# A nanobody against the protease Prp

Let's begin with a phenylalanine. It sits on a helix of our target, the ribosomal processing cysteine protease Prp from Eubacteriales, in a hydrophobic stretch with an aspartate toward either end. Every structure we discuss is computed, and every effect on binding is judged by a model's score, with nothing measured.

Here is the target: MIEVSVQKDSISVIGHAGYAPPGQDIVCSAVTTHVQALAASIDNLTDDTPDYTIAPGVFILKIKDLSEKSRTLVDSFFIGICGIVDAYSDYVRIV

And here is our starting nanobody: EVQLVESGGGLVQAGGSLRLSCVASGITVSDSRLAWYRQPPGNERDWVATILKKLIHYADSVKGRFTVSRDNAKNTLYLQMNSLEPEDTATYYCWDFYERIWGQGTLVTVSS

Predicted structure:
């Protein structure tokens, strides 16, 4: 199960989908792609330098002081995550 | 200063309907990324729905029964709750995603 949550002052994506074995888990791959694209997009398309952590099964982004460009990228990320939740609700949920 | 004030909660029988309001100040609802959460008695807050401009995404447990809308002239977010069930009993909160502000909540009690 992957859980997407808003924490005190951060967004987190924690866990593994468990849809299929490693290397075949299309749900984990889809979520990981959105996470990595978000981090890279903020770094390359905005002047923001937000605090974030990316590691296997962990993504955490501090949402304080984000510019409107970064907020739009985070919103785009959330839209993509909602699409995955709609298709794979047993493996990804918003909490 | 950003503030969110929920209202419209109350006691309703199962199968009934309520409309909750979240009146905002210090932000513009049409430009904000807002959500509804609920906290059942003795439990953690559960996500209900998020609104991002035109996208509205609902928790599976409320799909088809709850509808989120905005009234930009009143700077207000609404939660229309239909076909209410006892498990919908909770304090309902609106949440501003980027300002990280909760409202004070409004209690909804659904009796069988």

We number each chain sequentially, without an antibody numbering scheme. That phenylalanine is target F78, and the binder's CDR2 covers it with T50 and L52. Further along, binder L55 meets target I79, while binder H57 rests on target C82 and V85 and hydrogen-bonds to D86. From CDR1, R33 forms salt bridges with target E68 and D75. From CDR3, F97 and Y98 reach the area around target V74. All edits are to the binder, and each step starts from the best design so far.

## Along the target helix

Our first step, L55->E/F97->A, is predicted to diminish binding sharply. The leucine had touched target I79, the phenylalanine target V6, I11 and V74, and the variant cannot be placed reliably. A charge beside I79 and a loss of hydrophobic bulk could each hurt, and we cannot separate them.

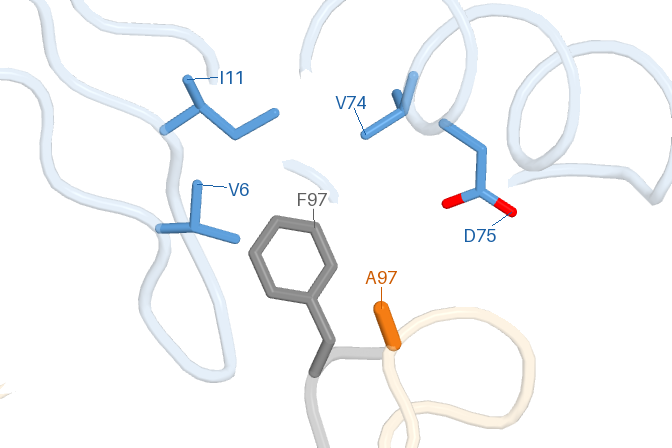
F97->A beside target V6, I11 and V74, with the old side chain gray, the new one orange and target residues blue. Dashes in these pictures mark polar contacts in a single prediction; the text follows the consensus of the predictions, so the two can differ.

Next, R33->G/L52->E underperforms badly in silico. There is no dependable structure, so we reason from what is removed. Glycine cannot keep the salt bridges to target E68 and D75, and glutamate puts a negative charge where leucine had covered target F78, near the acidic D75.

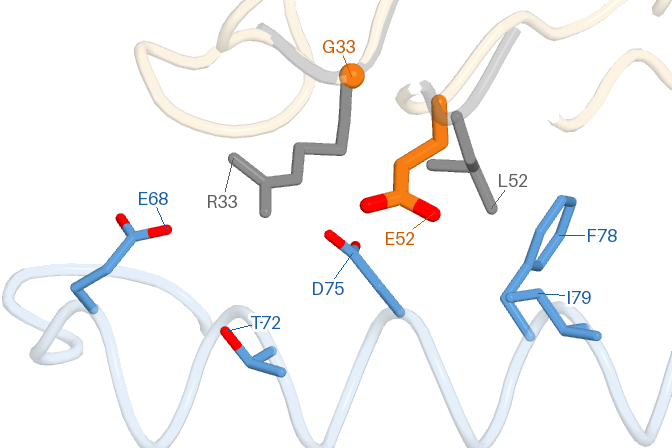
R33->G/L52->E laid onto the earlier design's pose, with target E68, D75 and F78.

R33->I/Y98->L is far inferior by the score. The tyrosine had lain against target R71, V74 and D75, hydrogen-bonding to D75 and the backbone of R71. The new binding mode is uncertain, but neither aliphatic replacement can supply the polar bonds of the side chain it replaces.

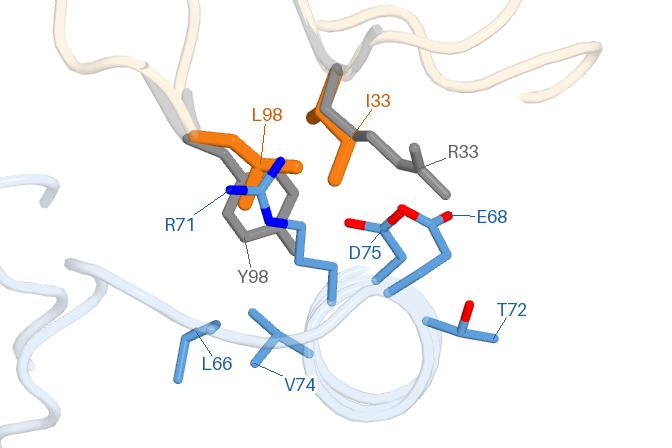
R33->I/Y98->L overlaid on the earlier pose, near target E68, R71, V74 and D75.

With polar amides at the same positions, R33->N/Y98->Q, predicted binding also falls steeply, and no trustworthy pose emerges. Amides can hydrogen-bond, but they lack arginine's charge and tyrosine's broad ring, so polarity alone seems insufficient around target D75.

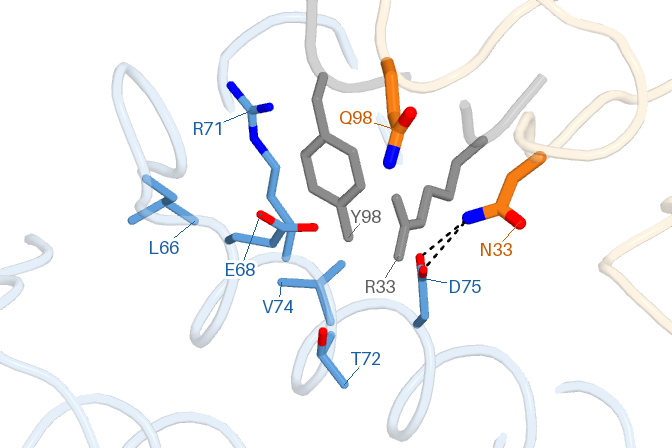
R33->N/Y98->Q with target E68, R71, V74 and D75.

Now a single edit, L52->S, which heavily underperforms the starting design in silico. This time we can assign the effect to one position. The model cannot settle on a complex, but small, polar serine would plausibly leave bare the part of target F78 that leucine covers.

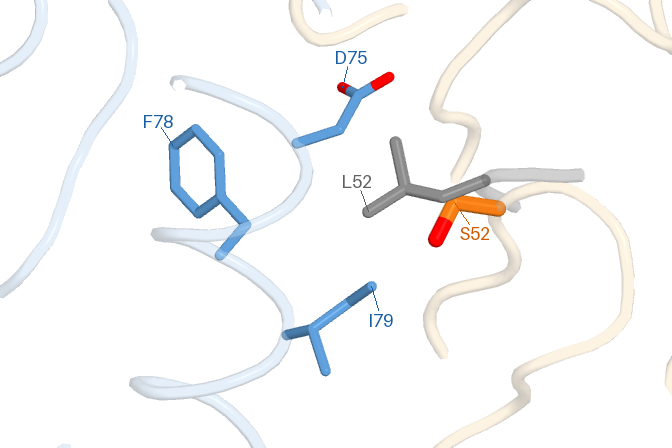
L52->S beside target D75, F78 and I79.

L52->H is likewise much inferior by the score, and its placement is unresolved. Histidine offers bulk and a ring, so size is probably only part of the requirement. The surface at target F78 appears to prefer an aliphatic partner here.

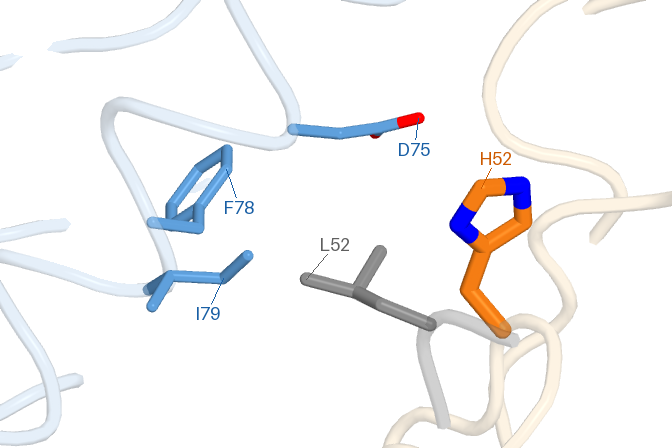
L52->H beside target D75, F78 and I79.

L52->I/H57->F leaves predicted binding about level. Isoleucine keeps contact with target F78 and also touches D75. Phenylalanine lies on target I79 and C82, giving up histidine's contact with V85 and hydrogen bond to D86. The edits may each be neutral, or they may cancel. We stay with the starting design.

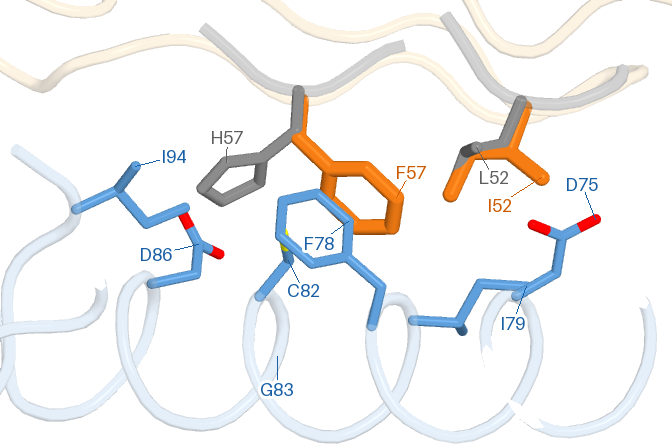
L52->I/H57->F among target D75, F78, I79, C82 and D86.

## Where the strand meets the helix

The pair L55->I/F97->E is predicted to diminish binding, and gives no reliable structure. Isoleucine is a conservative replacement beside target I79, whereas glutamate brings charge to the hydrophobic patch of target V6, I11 and V74. Chemistry makes glutamate the likelier cause, though this step does not isolate it.

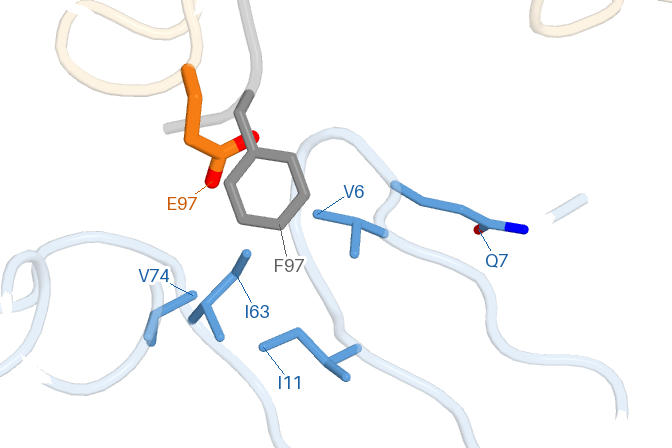
F97->E near target V6, I11, I63 and V74.

F97->I, on its own, outperforms the starting design in silico, and we carry it forward. Of the ring's target partners, isoleucine keeps only V6. Elsewhere, binder W47, L52 and R100 gain contact with target V95, D75 and K8, respectively, while binder T50 leaves target F78 and binder Y98 loses its hydrogen bonds. Perhaps the smaller side chain lets the nanobody settle differently, but the contacts do not clearly explain the gain.

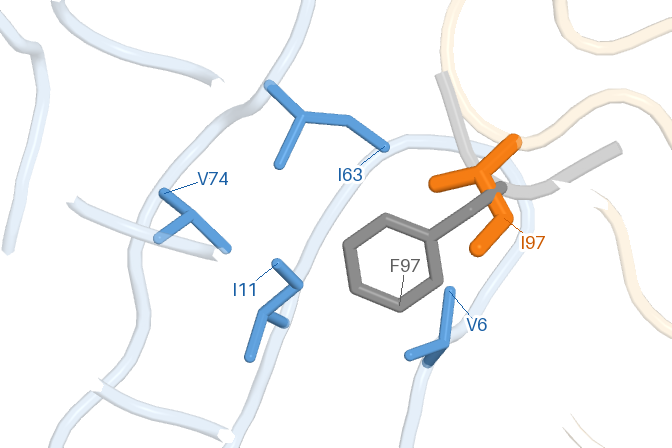
F97->I near target V6, I11, I63 and V74.

## CDR2 and the helix from D75 to D86

On that background, L52->V is inferior by the score. Leucine now touches both D75 and F78 of the target, and valine reaches only D75. It is still hydrophobic but has one carbon fewer, which suggests that reach matters at this position.

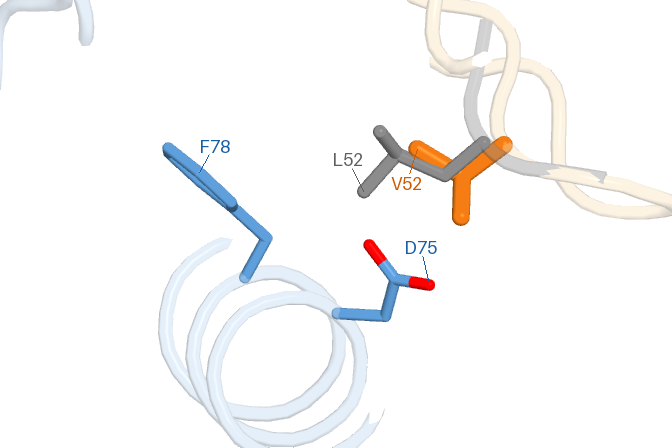
L52->V with target D75 and F78.

For L52->R, the prediction is greatly diminished binding. You might imagine arginine pairing with target D75, but no credible pose supports that. As with the other polar replacements, the likely cost is the loss of a compact, nonpolar contact with the helix.

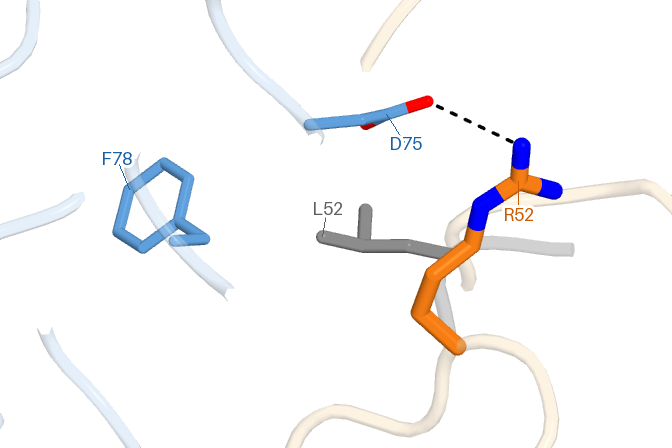
L52->R with target D75 and F78.

K53->Y/H57->R underperforms the best design so far in silico. Where lysine only grazed target E68 and D75, tyrosine rests against D75 and hydrogen-bonds to it. Arginine keeps histidine's contact with target C82 and adds a salt bridge to D86. Binder R33, however, loses its bridge to target E68. That may contribute, but these mostly attractive changes leave the result poorly explained.

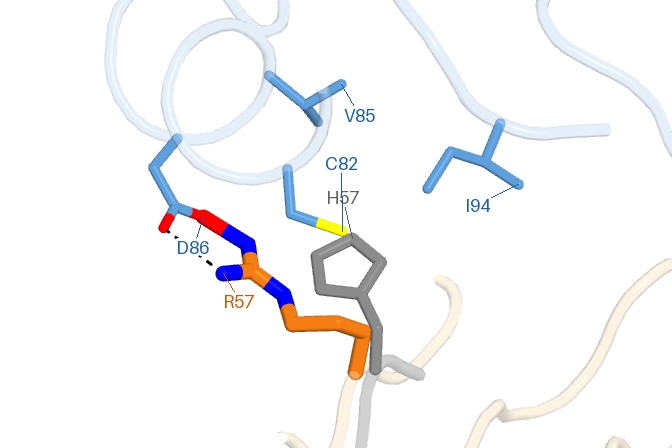
H57->R facing target C82, V85, D86 and I94.

H57->Q/W95->D is predicted to boost binding, and both edits stay. Glutamine holds on to target C82 and hydrogen-bonds to D86, which histidine no longer does in this background. In CDR3, tryptophan had touched target K8, while aspartate finds no lasting partner. Binder T50 and L55 gain contact with target F78, and binder L52 with target I79, as binder R100 lets go of target D9, I63 and K64. Closer seating of CDR2 may be the benefit, but we cannot credit either edit alone.

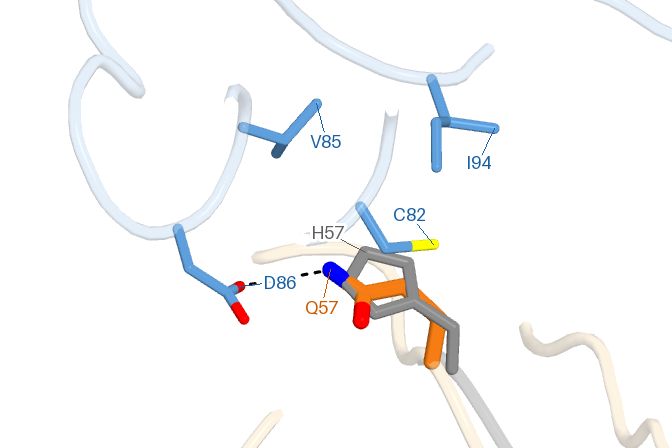
H57->Q facing target C82, V85, D86 and I94.

## The loops around target R71, D75 and F78

L55->A/Y98->W is markedly inferior by the score. Alanine loses leucine's hold on target F78 and C82. Tryptophan still touches target I63, R71 and V74 and adds L66, but lacks the hydrogen bonds to D75 and the R71 backbone that tyrosine has by now regained. The pose shifts, parting binder Q57 from target D86 and binder E99 from target R71. Too little bulk at one position, too much at the other, or both could be responsible.

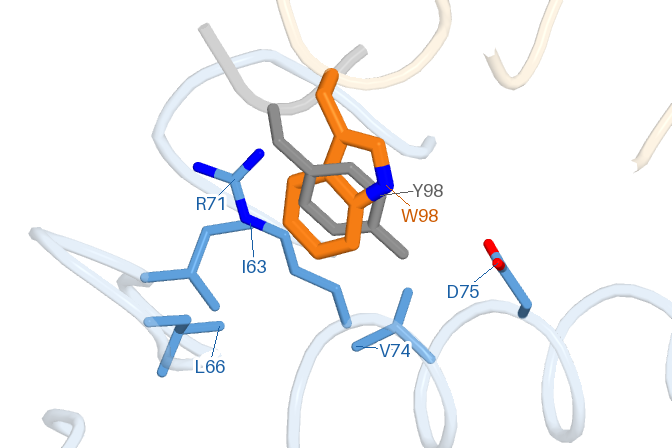
Y98->W among target I63, L66, R71, V74 and D75.

In silico, R33->Y/R100->G underperforms. Tyrosine trades the salt bridges with target E68 and D75 for contact with F78, from which binder T50 and L55 withdraw. Glycine merely brushes target K8, where arginine had hydrogen-bonded to the backbone of Q7 and K8. Crowding at F78 and a looser CDR3 are both reasonable explanations.

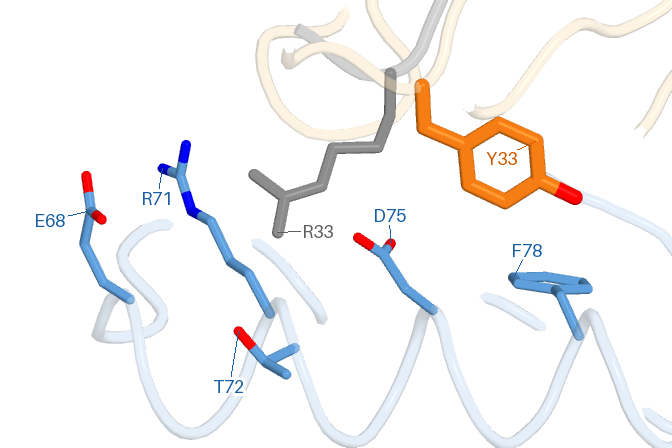
R33->Y near target E68, D75 and F78.

Y98->E is predicted to diminish binding severely, leaving no arrangement we can trust. Glutamate removes the ring that lay across target I63, R71 and V74. It also replaces a hydrogen-bond donor with a negative charge beside target D75, so lost packing and repulsion probably act together.

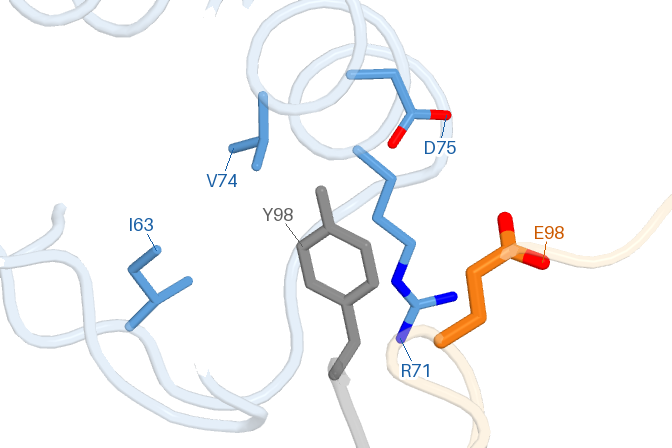
Y98->E among target I63, R71, V74 and D75.

R33->H/L55->V is superior by the score, and we keep both edits. Histidine gives up arginine's salt bridges, but hydrogen-bonds to target D75 while leaning on F78. Valine sits against target I79 and C82, where leucine had touched F78 and C82. Binder Q57 also gains contact with target I94, and binder Y98 with target D75. The new side chains may share the helix surface more comfortably, though their separate contributions are unknown.

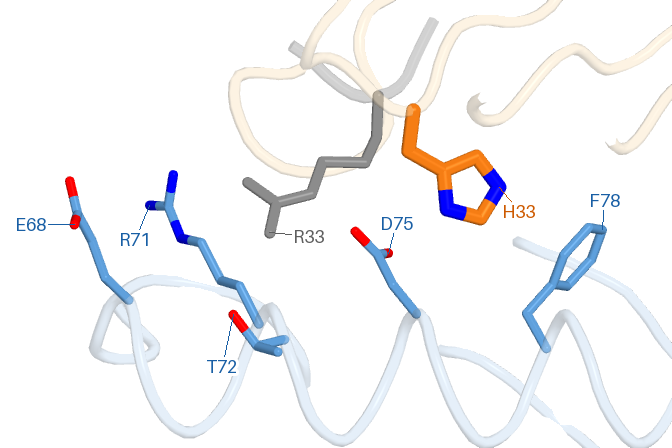
R33->H near target E68, D75 and F78.

## The whole interface

The best design overall carries R33->H/L55->V/H57->Q/W95->D/F97->I. It far outperforms the start in silico, and its interface is predicted with moderate confidence.

Here is its sequence: EVQLVESGGGLVQAGGSLRLSCVASGITVSDSHLAWYRQPPGNERDWVATILKKVIQYADSVKGRFTVSRDNAKNTLYLQMNSLEPEDTATYYCDDIYERIWGQGTLVTVSS

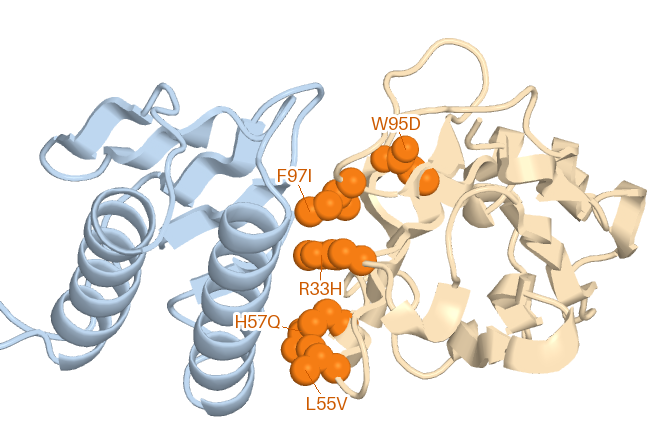
The final complex, with the target pale blue, the binder pale orange and side chains that differ from the start as orange spheres.

So what does Prp want from a binder? The clearest lessons come from single edits. At binder position 52, over the helix around target F78, the predictions favor a leucine-sized aliphatic side chain, and shorter, polar or charged ones fare worse. At 97, beside target V6, they prefer isoleucine to phenylalanine. At 98 they favor keeping tyrosine, which both covers target I63, R71 and V74 and hydrogen-bonds to D75.

Paired edits give more tentative guidance. The favored combination has histidine at binder position 33, between target D75 and F78, valine at 55 against target I79 and C82, and glutamine at 57 reaching target D86. Around these, binder W47 lies on target I94 and V95, and binder D60 and E99 pair with target R93 and R71, although no edit tests them.

The predictions argue against putting charge on the hydrophobic patches or trimming contact residues to alanine or glycine, and an added salt bridge guarantees nothing. They favor well-fitted nonpolar side chains along the helix and neighboring strand, with hydrogen-bond donors for the target's D75 and D86.